Tuning a minibinder against an XRE family regulator

The binder covered a largely helical surface near the target's C-terminus, where leucine, isoleucine, valine and phenylalanine side chains lay among polar and charged neighbors. The target was a putative XRE family transcriptional regulator from Parvibaculum lavamentivorans, possibly just one domain of it, and the binder was an 85-residue minibinder with three helices.

Target sequence: MQEGNGKSLIEAVRARKRELGISQLSLAKRLGVSQGHLSKVLSKKALVSDKINGRMLKFLERIEEGEHVTTDQLEQEILSALRESPTFRTLVISALEMHKKA

Starting binder: SEEELEELLREIRTDLRRLIRFIRDLKFEYREAKKNGGSPELLRKIMILIKIFIAAAKFAAIILKANGVNVEEEEEELEEEEEEA

Co-folded model of the target and the binder:
Amino acid sequence: MQEGNGKSLIEAVRARKRELGISQLSLAKRLGVSQGHLSKVLSKKALVSDKINGRMLKFLERIEEGEHVTTDQLEQEILSALRESPTFRTLVISALEMHKKA
Amino acid sequence: SEEELEELLREIRTDLRRLIRFIRDLKFEYREAKKNGGSPELLRKIMILIKIFIAAAKFAAIILKANGVNVEEEEEELEEEEEEA
Repeated sequence: MQEGNGKSLIEAVRARKRELGISQLSLAKRLGVSQGHLSKVLSKKALVSDKINGRMLKFLERIEEGEHVTTDQLEQEILSALRESPTFRTLVISALEMHKKA
Repeated sequence: SEEELEELLREIRTDLRRLIRFIRDLKFEYREAKKNGGSPELLRKIMILIKIFIAAAKFAAIILKANGVNVEEEEEELEEEEEEA
């Protein structure tokens, strides 16, 4: 049984932050708190208010519901950029040619 | 012309920001594929694409800086993404 209080929620948020590779500043922006306040919450030096608890739950829920770009959407965006932007295409092709020669 | 150069630089700046976003999204895809037991071939291909986009972003930043465009924030973001790759 891993469902618990705010302490269990904090650990879930920390784990997801590592998985997403986002900075503590970026996480603070998503949670609507200052970086200093988030630091205290994550290190358990400050209490998790009901407001912050709800924001953490929404953060975890939004990831589950696909706030992130899906694999198909990412592919289409990359292909669209390559197809429609000559400058983007040139930058990528140049980098690809350097990689192939390495 | 000066107007054509300024338009080109704006497009390249847009490309730089777009590349940084794609790098972040690709790194997320890499971690998700790894968690879901993705093949070593798939993981390698995603990582190669990440490296290509980082190189493309560096190229864009060099061009912009050579033409007097401030890209300090984008370079800090790119450096962060490269260190975590």

All structures and binding outcomes described here were predicted by computer, and none was measured. Each step mutated the best design so far, called the template, and was judged against it. Mutations always refer to the binder.

The first step combined L26I and E32R in helix 1 with A56I in helix 2, and predicted binding was severely impaired. L26 had rested on the target's L74 and A56 on its L91 and V92, while E32 had no stable partner. The variant could not be placed reliably on the target. Branched isoleucine may have crowded a space suited to alanine, but no mutation was tested alone.

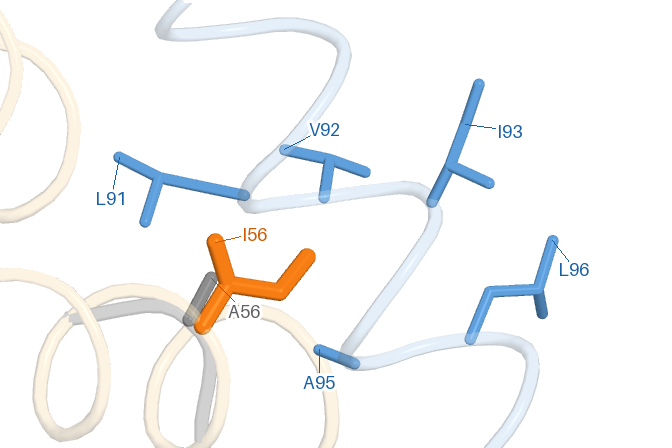
A56I near target L91, V92 and A95, with the variant laid onto the earlier pose; in close-ups, old side chains are gray, new ones orange and target residues blue. Each close-up shows one of several predicted models, with close polar atoms joined by dashes; the text follows the consensus of the predictions, so the two can differ.

With I12T, D15T and R18W, all in helix 1, the binder was expected to bind less avidly. T12 only grazed the target's T87, which I12 had packed against. T15 still touched target T87, F88 and L91, but lacked the aspartate's hydrogen bonds to T87 and the F88 backbone. W18 kept target A81 and traded F88 for S85. Together, these changes probably loosened the hold around T87 and F88.

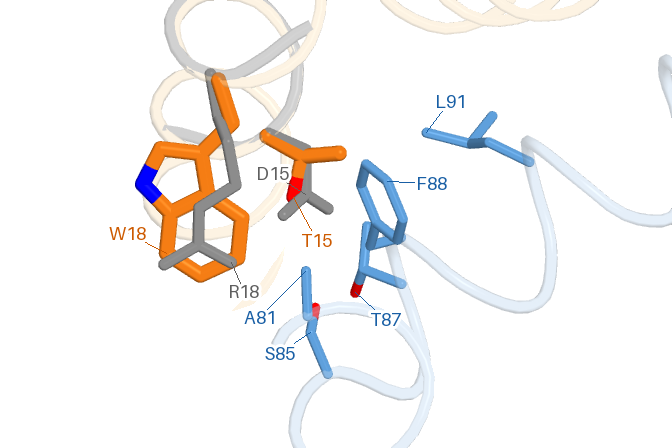
D15T and R18W near target A81, S85, T87, F88 and L91, with the old binder laid onto the new pose.

Pairing D15T with F22W was a large step backward in modelled binding. The binder's F22, in helix 1, had sat among the target's L74, E77, I78, A81 and F88, and no dependable arrangement of the complex emerged after the change. Tryptophan's larger ring may not have fitted that hollow, although D15T could have contributed.

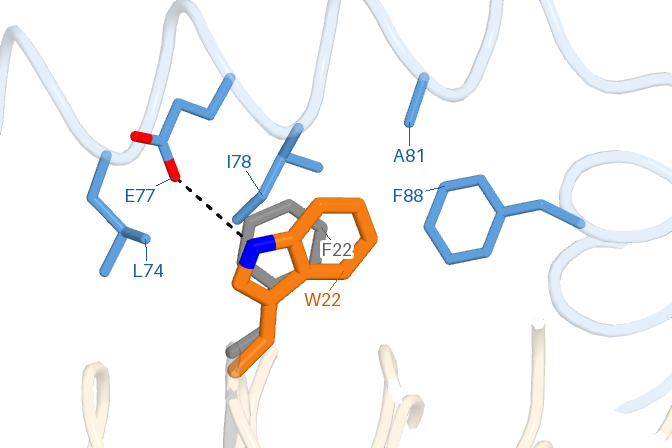
F22W beside target L74, E77, I78, A81 and F88.

Predicted binding was preserved under F28Y and R31Y in helix 1 and E80N in helix 3. F28 had only brushed the target's H68, and the other two residues had no regular contacts. Y28 lay against target L20 and H68, Y31 skimmed target R18 and E19, and N80 met target L25. These peripheral contacts brought no net benefit, so the starting design remained the template.

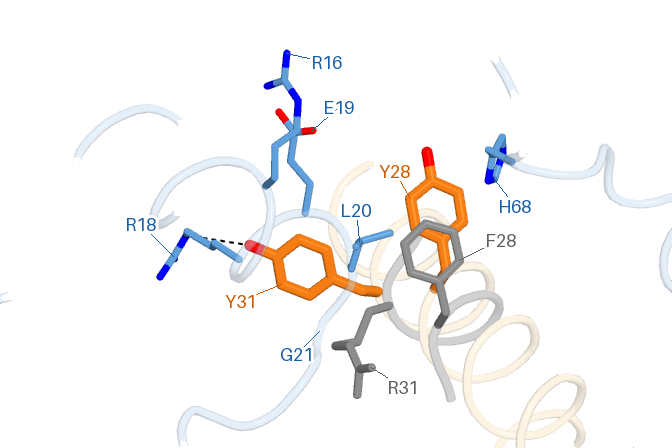
R31Y and F28Y near target R18, E19, L20 and H68.

With E32K alone, the model suggested that the binder might well bind more avidly. The glutamate had made no lasting contact, and the lysine only lightly touched the target's T71, which hardly explained the gain. The binder did shift on the target, and reversing a charge near an acidic stretch of the target may have helped it settle. E32K was carried forward in a new template.

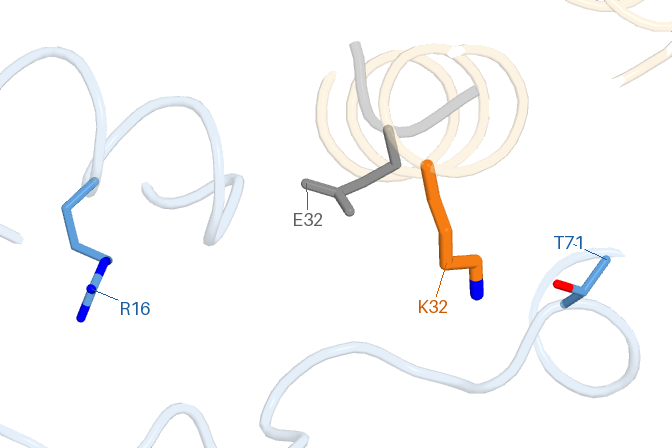
E32K with target R16 and T71.

The helix 1 pair D15N and D25Y was a major setback in computed binding. D15 had hydrogen-bonded to the target's T87 and the backbone of F88, while D25 had leaned on target L74. Both mutations removed a negative charge, and tyrosine added considerable bulk. With no trustworthy placement of the variant, their effects could not be separated.

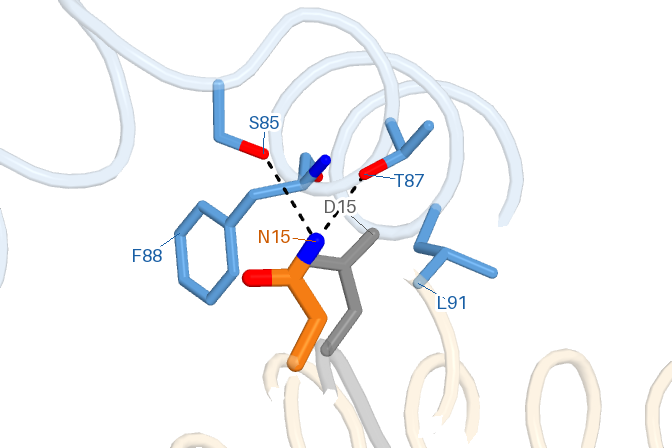
D15N beside target S85, T87, F88 and L91.

Under F28Y by itself, predicted binding was unchanged. In the shifted template, F28 lay against the target's E19, L20 and H68. Tyrosine kept L20 and H68, and elsewhere the binder's D15 gained a hydrogen bond to target S85. The added hydroxyl seemed to be tolerated without being useful, and it was not kept.

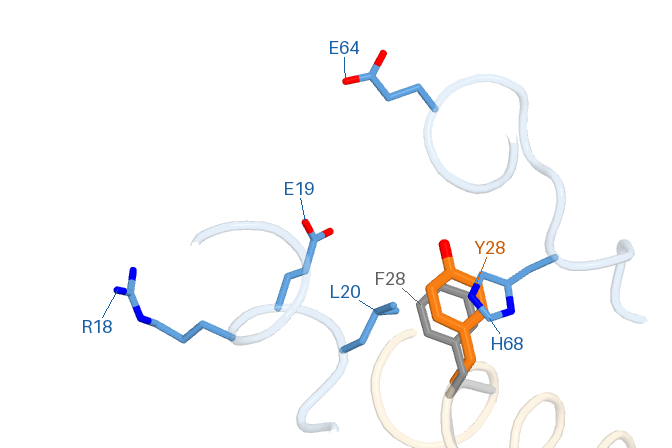
F28Y near target E19, L20 and H68.

With K51E and A55I in helix 2, the binder was expected to bind more tightly. K51 had lacked a steady partner, whereas E51 hydrogen-bonded to the target's H99. A55 had scarcely reached target A95, whereas I55 packed against A95, M98 and H99. A carboxylate suits a histidine neighbor, and the larger hydrophobic side chain plausibly filled an empty space. Either could have driven the gain, and both joined the template.

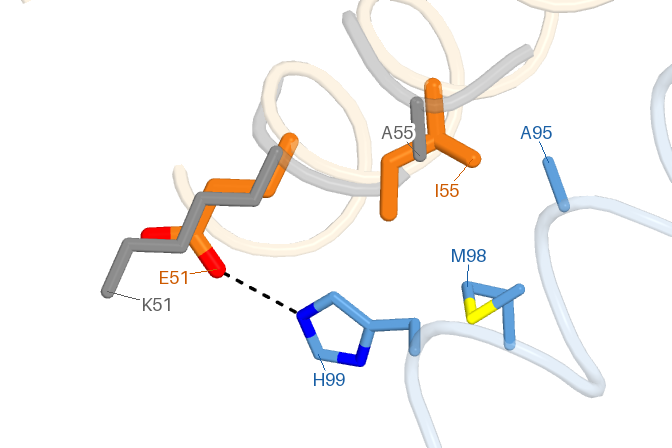
A55I and K51E beside target A95, M98 and H99.

In modelled binding, D15S, D25E and E29H together improved on the template. Along helix 1, the longer E25 kept the aspartate's hydrogen bond to target H68 and its contact with L74, adding packing on H68 and a bond to the V69 backbone. H29 preserved the hydrogen bond to target T71, also bonded to the V69 backbone, and packed on T70 in place of T71. S15 gave up the aspartate's hydrogen bonds and touched only target F88, but the binder's E11 took over bonding to T87.

Meanwhile, the binder's R18 lost its packing on target F88, and its K32 lost a hydrogen bond to T71. A closer fit to the target's H68 to T70 loop may have outweighed these losses. All three mutations were carried forward.

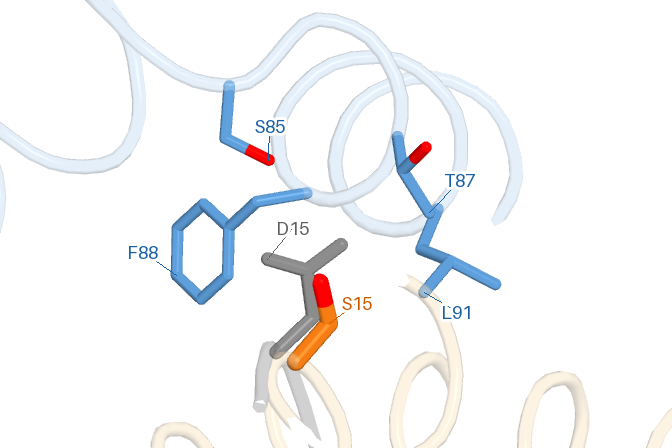
D15S near target S85, T87, F88 and L91.

Predicted binding was impaired under F22Y, combined with E76D and E80K in helix 3. Y22 hydrogen-bonded to the backbone of target E77 but no longer packed on A81, and D76 lost a faint contact with target Q35. The binder's E80 had by now formed a salt bridge with target K17, besides packing on Q24 and bonding to its backbone. K80 did none of this. Putting a positive charge near K17 was a plausible cause, and new contacts from the binder's K35 and I48 did not compensate.

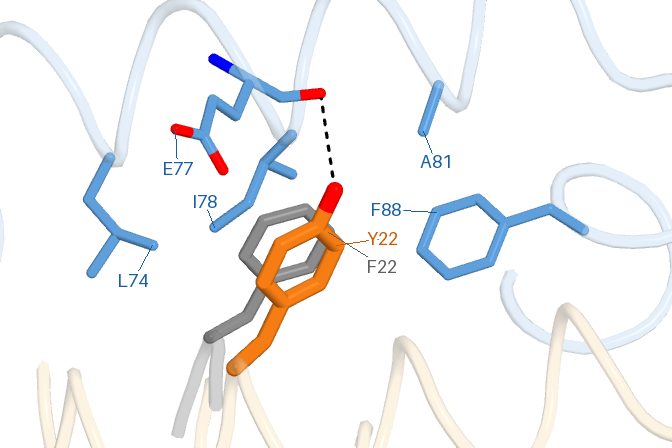
F22Y among target L74, E77, I78, A81 and F88.

With I55L and F59V in helix 2, the binder was expected to bind much as before. L55 kept the target's A95 and M98 but let go of H99. The smaller V59 kept M98 and exchanged S94 and A95 for L91. This face apparently accepted more than one arrangement of hydrophobic side chains, and the template stayed as it was.

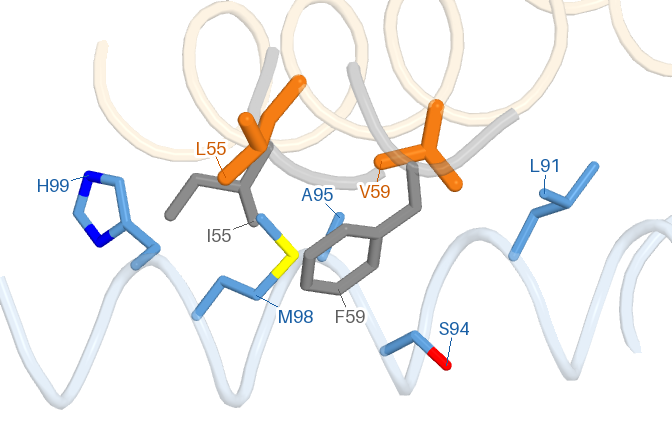
I55L and F59V along target L91, S94, A95, M98 and H99.

L26F with R31K was a step backward in computed binding. F26 reached the target's I78 as well as L74, but the neighboring binder residue F22 lost target A81, perhaps nudged by the new ring. R31 had packed on the target's R18 and hydrogen-bonded to its backbone, whereas lysine, with its smaller charged tip, found no stable contact. A new salt bridge from binder K35 to target E61 did not offset these changes.

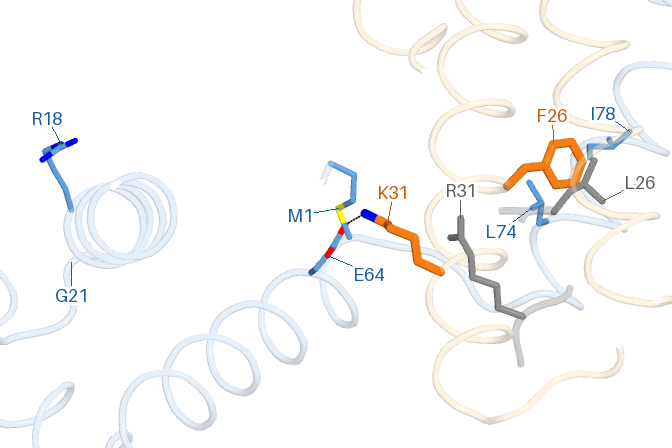
L26F and R31K with target R18, G21, L74 and I78.

Under I12V, predicted binding was maintained. Valine packed on the target's T87 as isoleucine had, suggesting that the extra carbon mattered little at this end of helix 1. The template kept isoleucine.

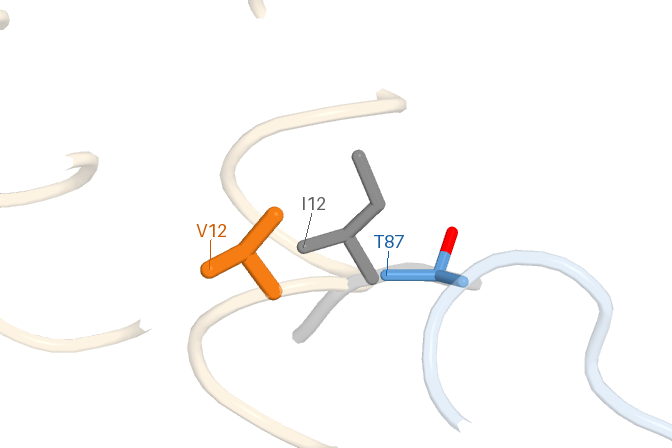
I12V beside target T87.

With I52F and A60L in helix 2 and E80Y in helix 3, the binder was expected to bind far less avidly. I52 had fitted against target A95, L96 and H99, A60 against L91, and E80 against K17 and Q24. The model found no convincing complex for the variant. Enlarging two closely packed residues while removing a salt-bridging charge offered several possible causes.

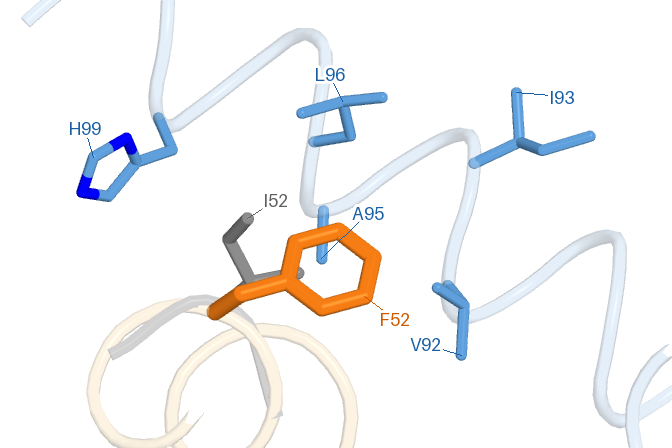
I52F near target A95, L96 and H99, with the variant laid onto the earlier pose.

F28V with E51Q fell behind the template in modelled binding. V28 still touched the target's H68 and Q51 still hydrogen-bonded to H99, so the direct contacts explained little. Elsewhere, the binder's E25 lost its bond to the target's V69 backbone, while the binder's E84 came to rest on target R18. The ring at 28 may have steadied the loop contacts, or the charge at 51 may have mattered.

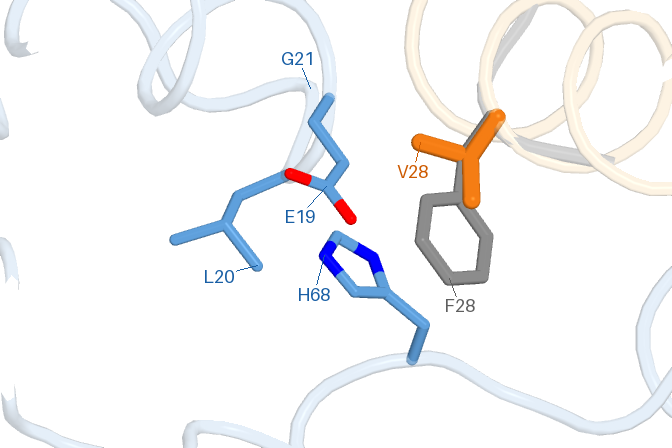
F28V near target E19, L20, G21 and H68.

Predicted binding was sharply impaired under L26F, I48E and A56P. F26 again added target I78 to L74, and E48 lost the isoleucine's slight contact with H99. P56 touched target V92 and A95 instead of L91. Proline lacks the backbone hydrogen that a helix relies on, so it may have distorted helix 2. In keeping with that, the binder's E51 lost its bond to H99 and I52 lost A95, although I55 gained L96 and F59 gained L91. In helix 1, I12 also came away from target T87.

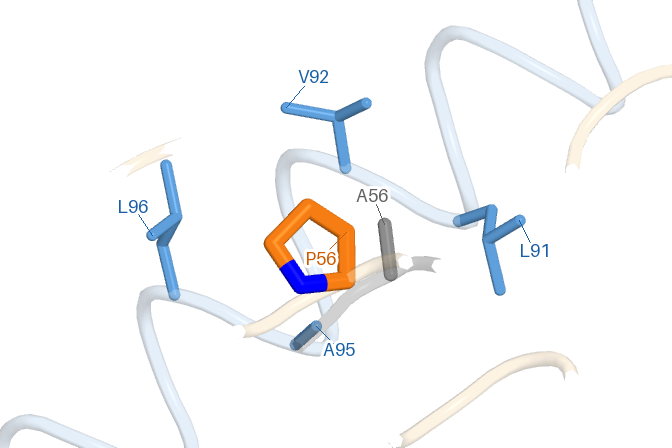
A56P beside target L91, V92, A95 and L96.

With R18W and F22V, the binder was expected to bind more weakly. The binder's R18 had only skimmed the target, while W18 packed on target E77, I78, A81 and F88. V22 retained L74 and I78 but lost E77, A81 and F88, and the binder's S15 also lost F88. The tryptophan thus covered much of what the phenylalanine had vacated, yet a ring reaching in from a turn away seemed a poor substitute.

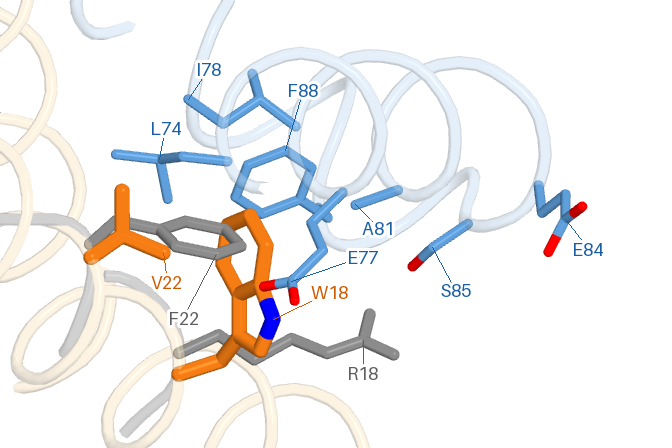
F22V and R18W near target L74, E77, I78, A81 and F88.

R21Y in helix 1 with E73M in helix 3 was neither a gain nor a loss in computed binding. Y21 replaced the arginine's salt bridge to target E77 with a hydrogen bond, and M73 lost only a glancing contact with target L25. A neutral donor appeared to serve E77 adequately, and the template was unchanged.

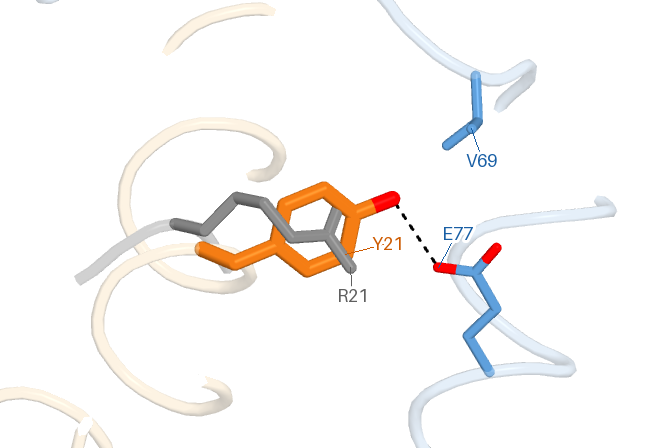
R21Y with target V69 and E77.

The best design overall carried D15S, D25E, E29H, E32K, K51E and A55I. Its predicted binding was far better than that of the starting design, and its interface was modelled with confidence.

Final binder: SEEELEELLREIRTSLRRLIRFIRELKFHYRKAKKNGGSPELLRKIMILIEIFIIAAKFAAIILKANGVNVEEEEEELEEEEEEA

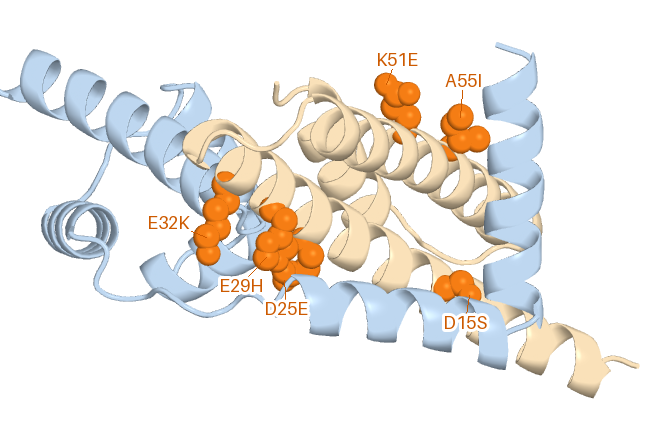
The whole final complex, with the target pale blue, the binder pale orange and side chains that differ from the start as orange spheres.

The predictions favored a closely fitted hydrophobic center. Phenylalanine at binder position 22 lay among target L74, I78, A81 and F88, flanked by L19 and L26. On helix 2, the binder's I52 and F53 and the small A56 and A60 covered the target's I78, L91, V92, A95 and L96. Medium or large hydrophobic side chains suited positions 55 and 59, opposite target A95 and M98, and either isoleucine or valine served at 12.

Around that center, the predictions favored polar partners: binder E25 and H29 for the target's H68 to T71 segment, E11 for T87 with serine nearby at 15, and E51 for H99. They also favored lysine over glutamate at 32 and an aromatic ring at 28, with arginine at 31 to meet the backbone of target R18 and glutamate at 80 to meet target K17. Either arginine or tyrosine at 21 could engage target E77.

The predictions argued against replacing the binder's F22 or L26, adding bulk at 52, 56 or 60, putting proline in helix 2, or placing a positive charge opposite target K17. Each of those changes was tried only alongside others, so these cautions remained inferences.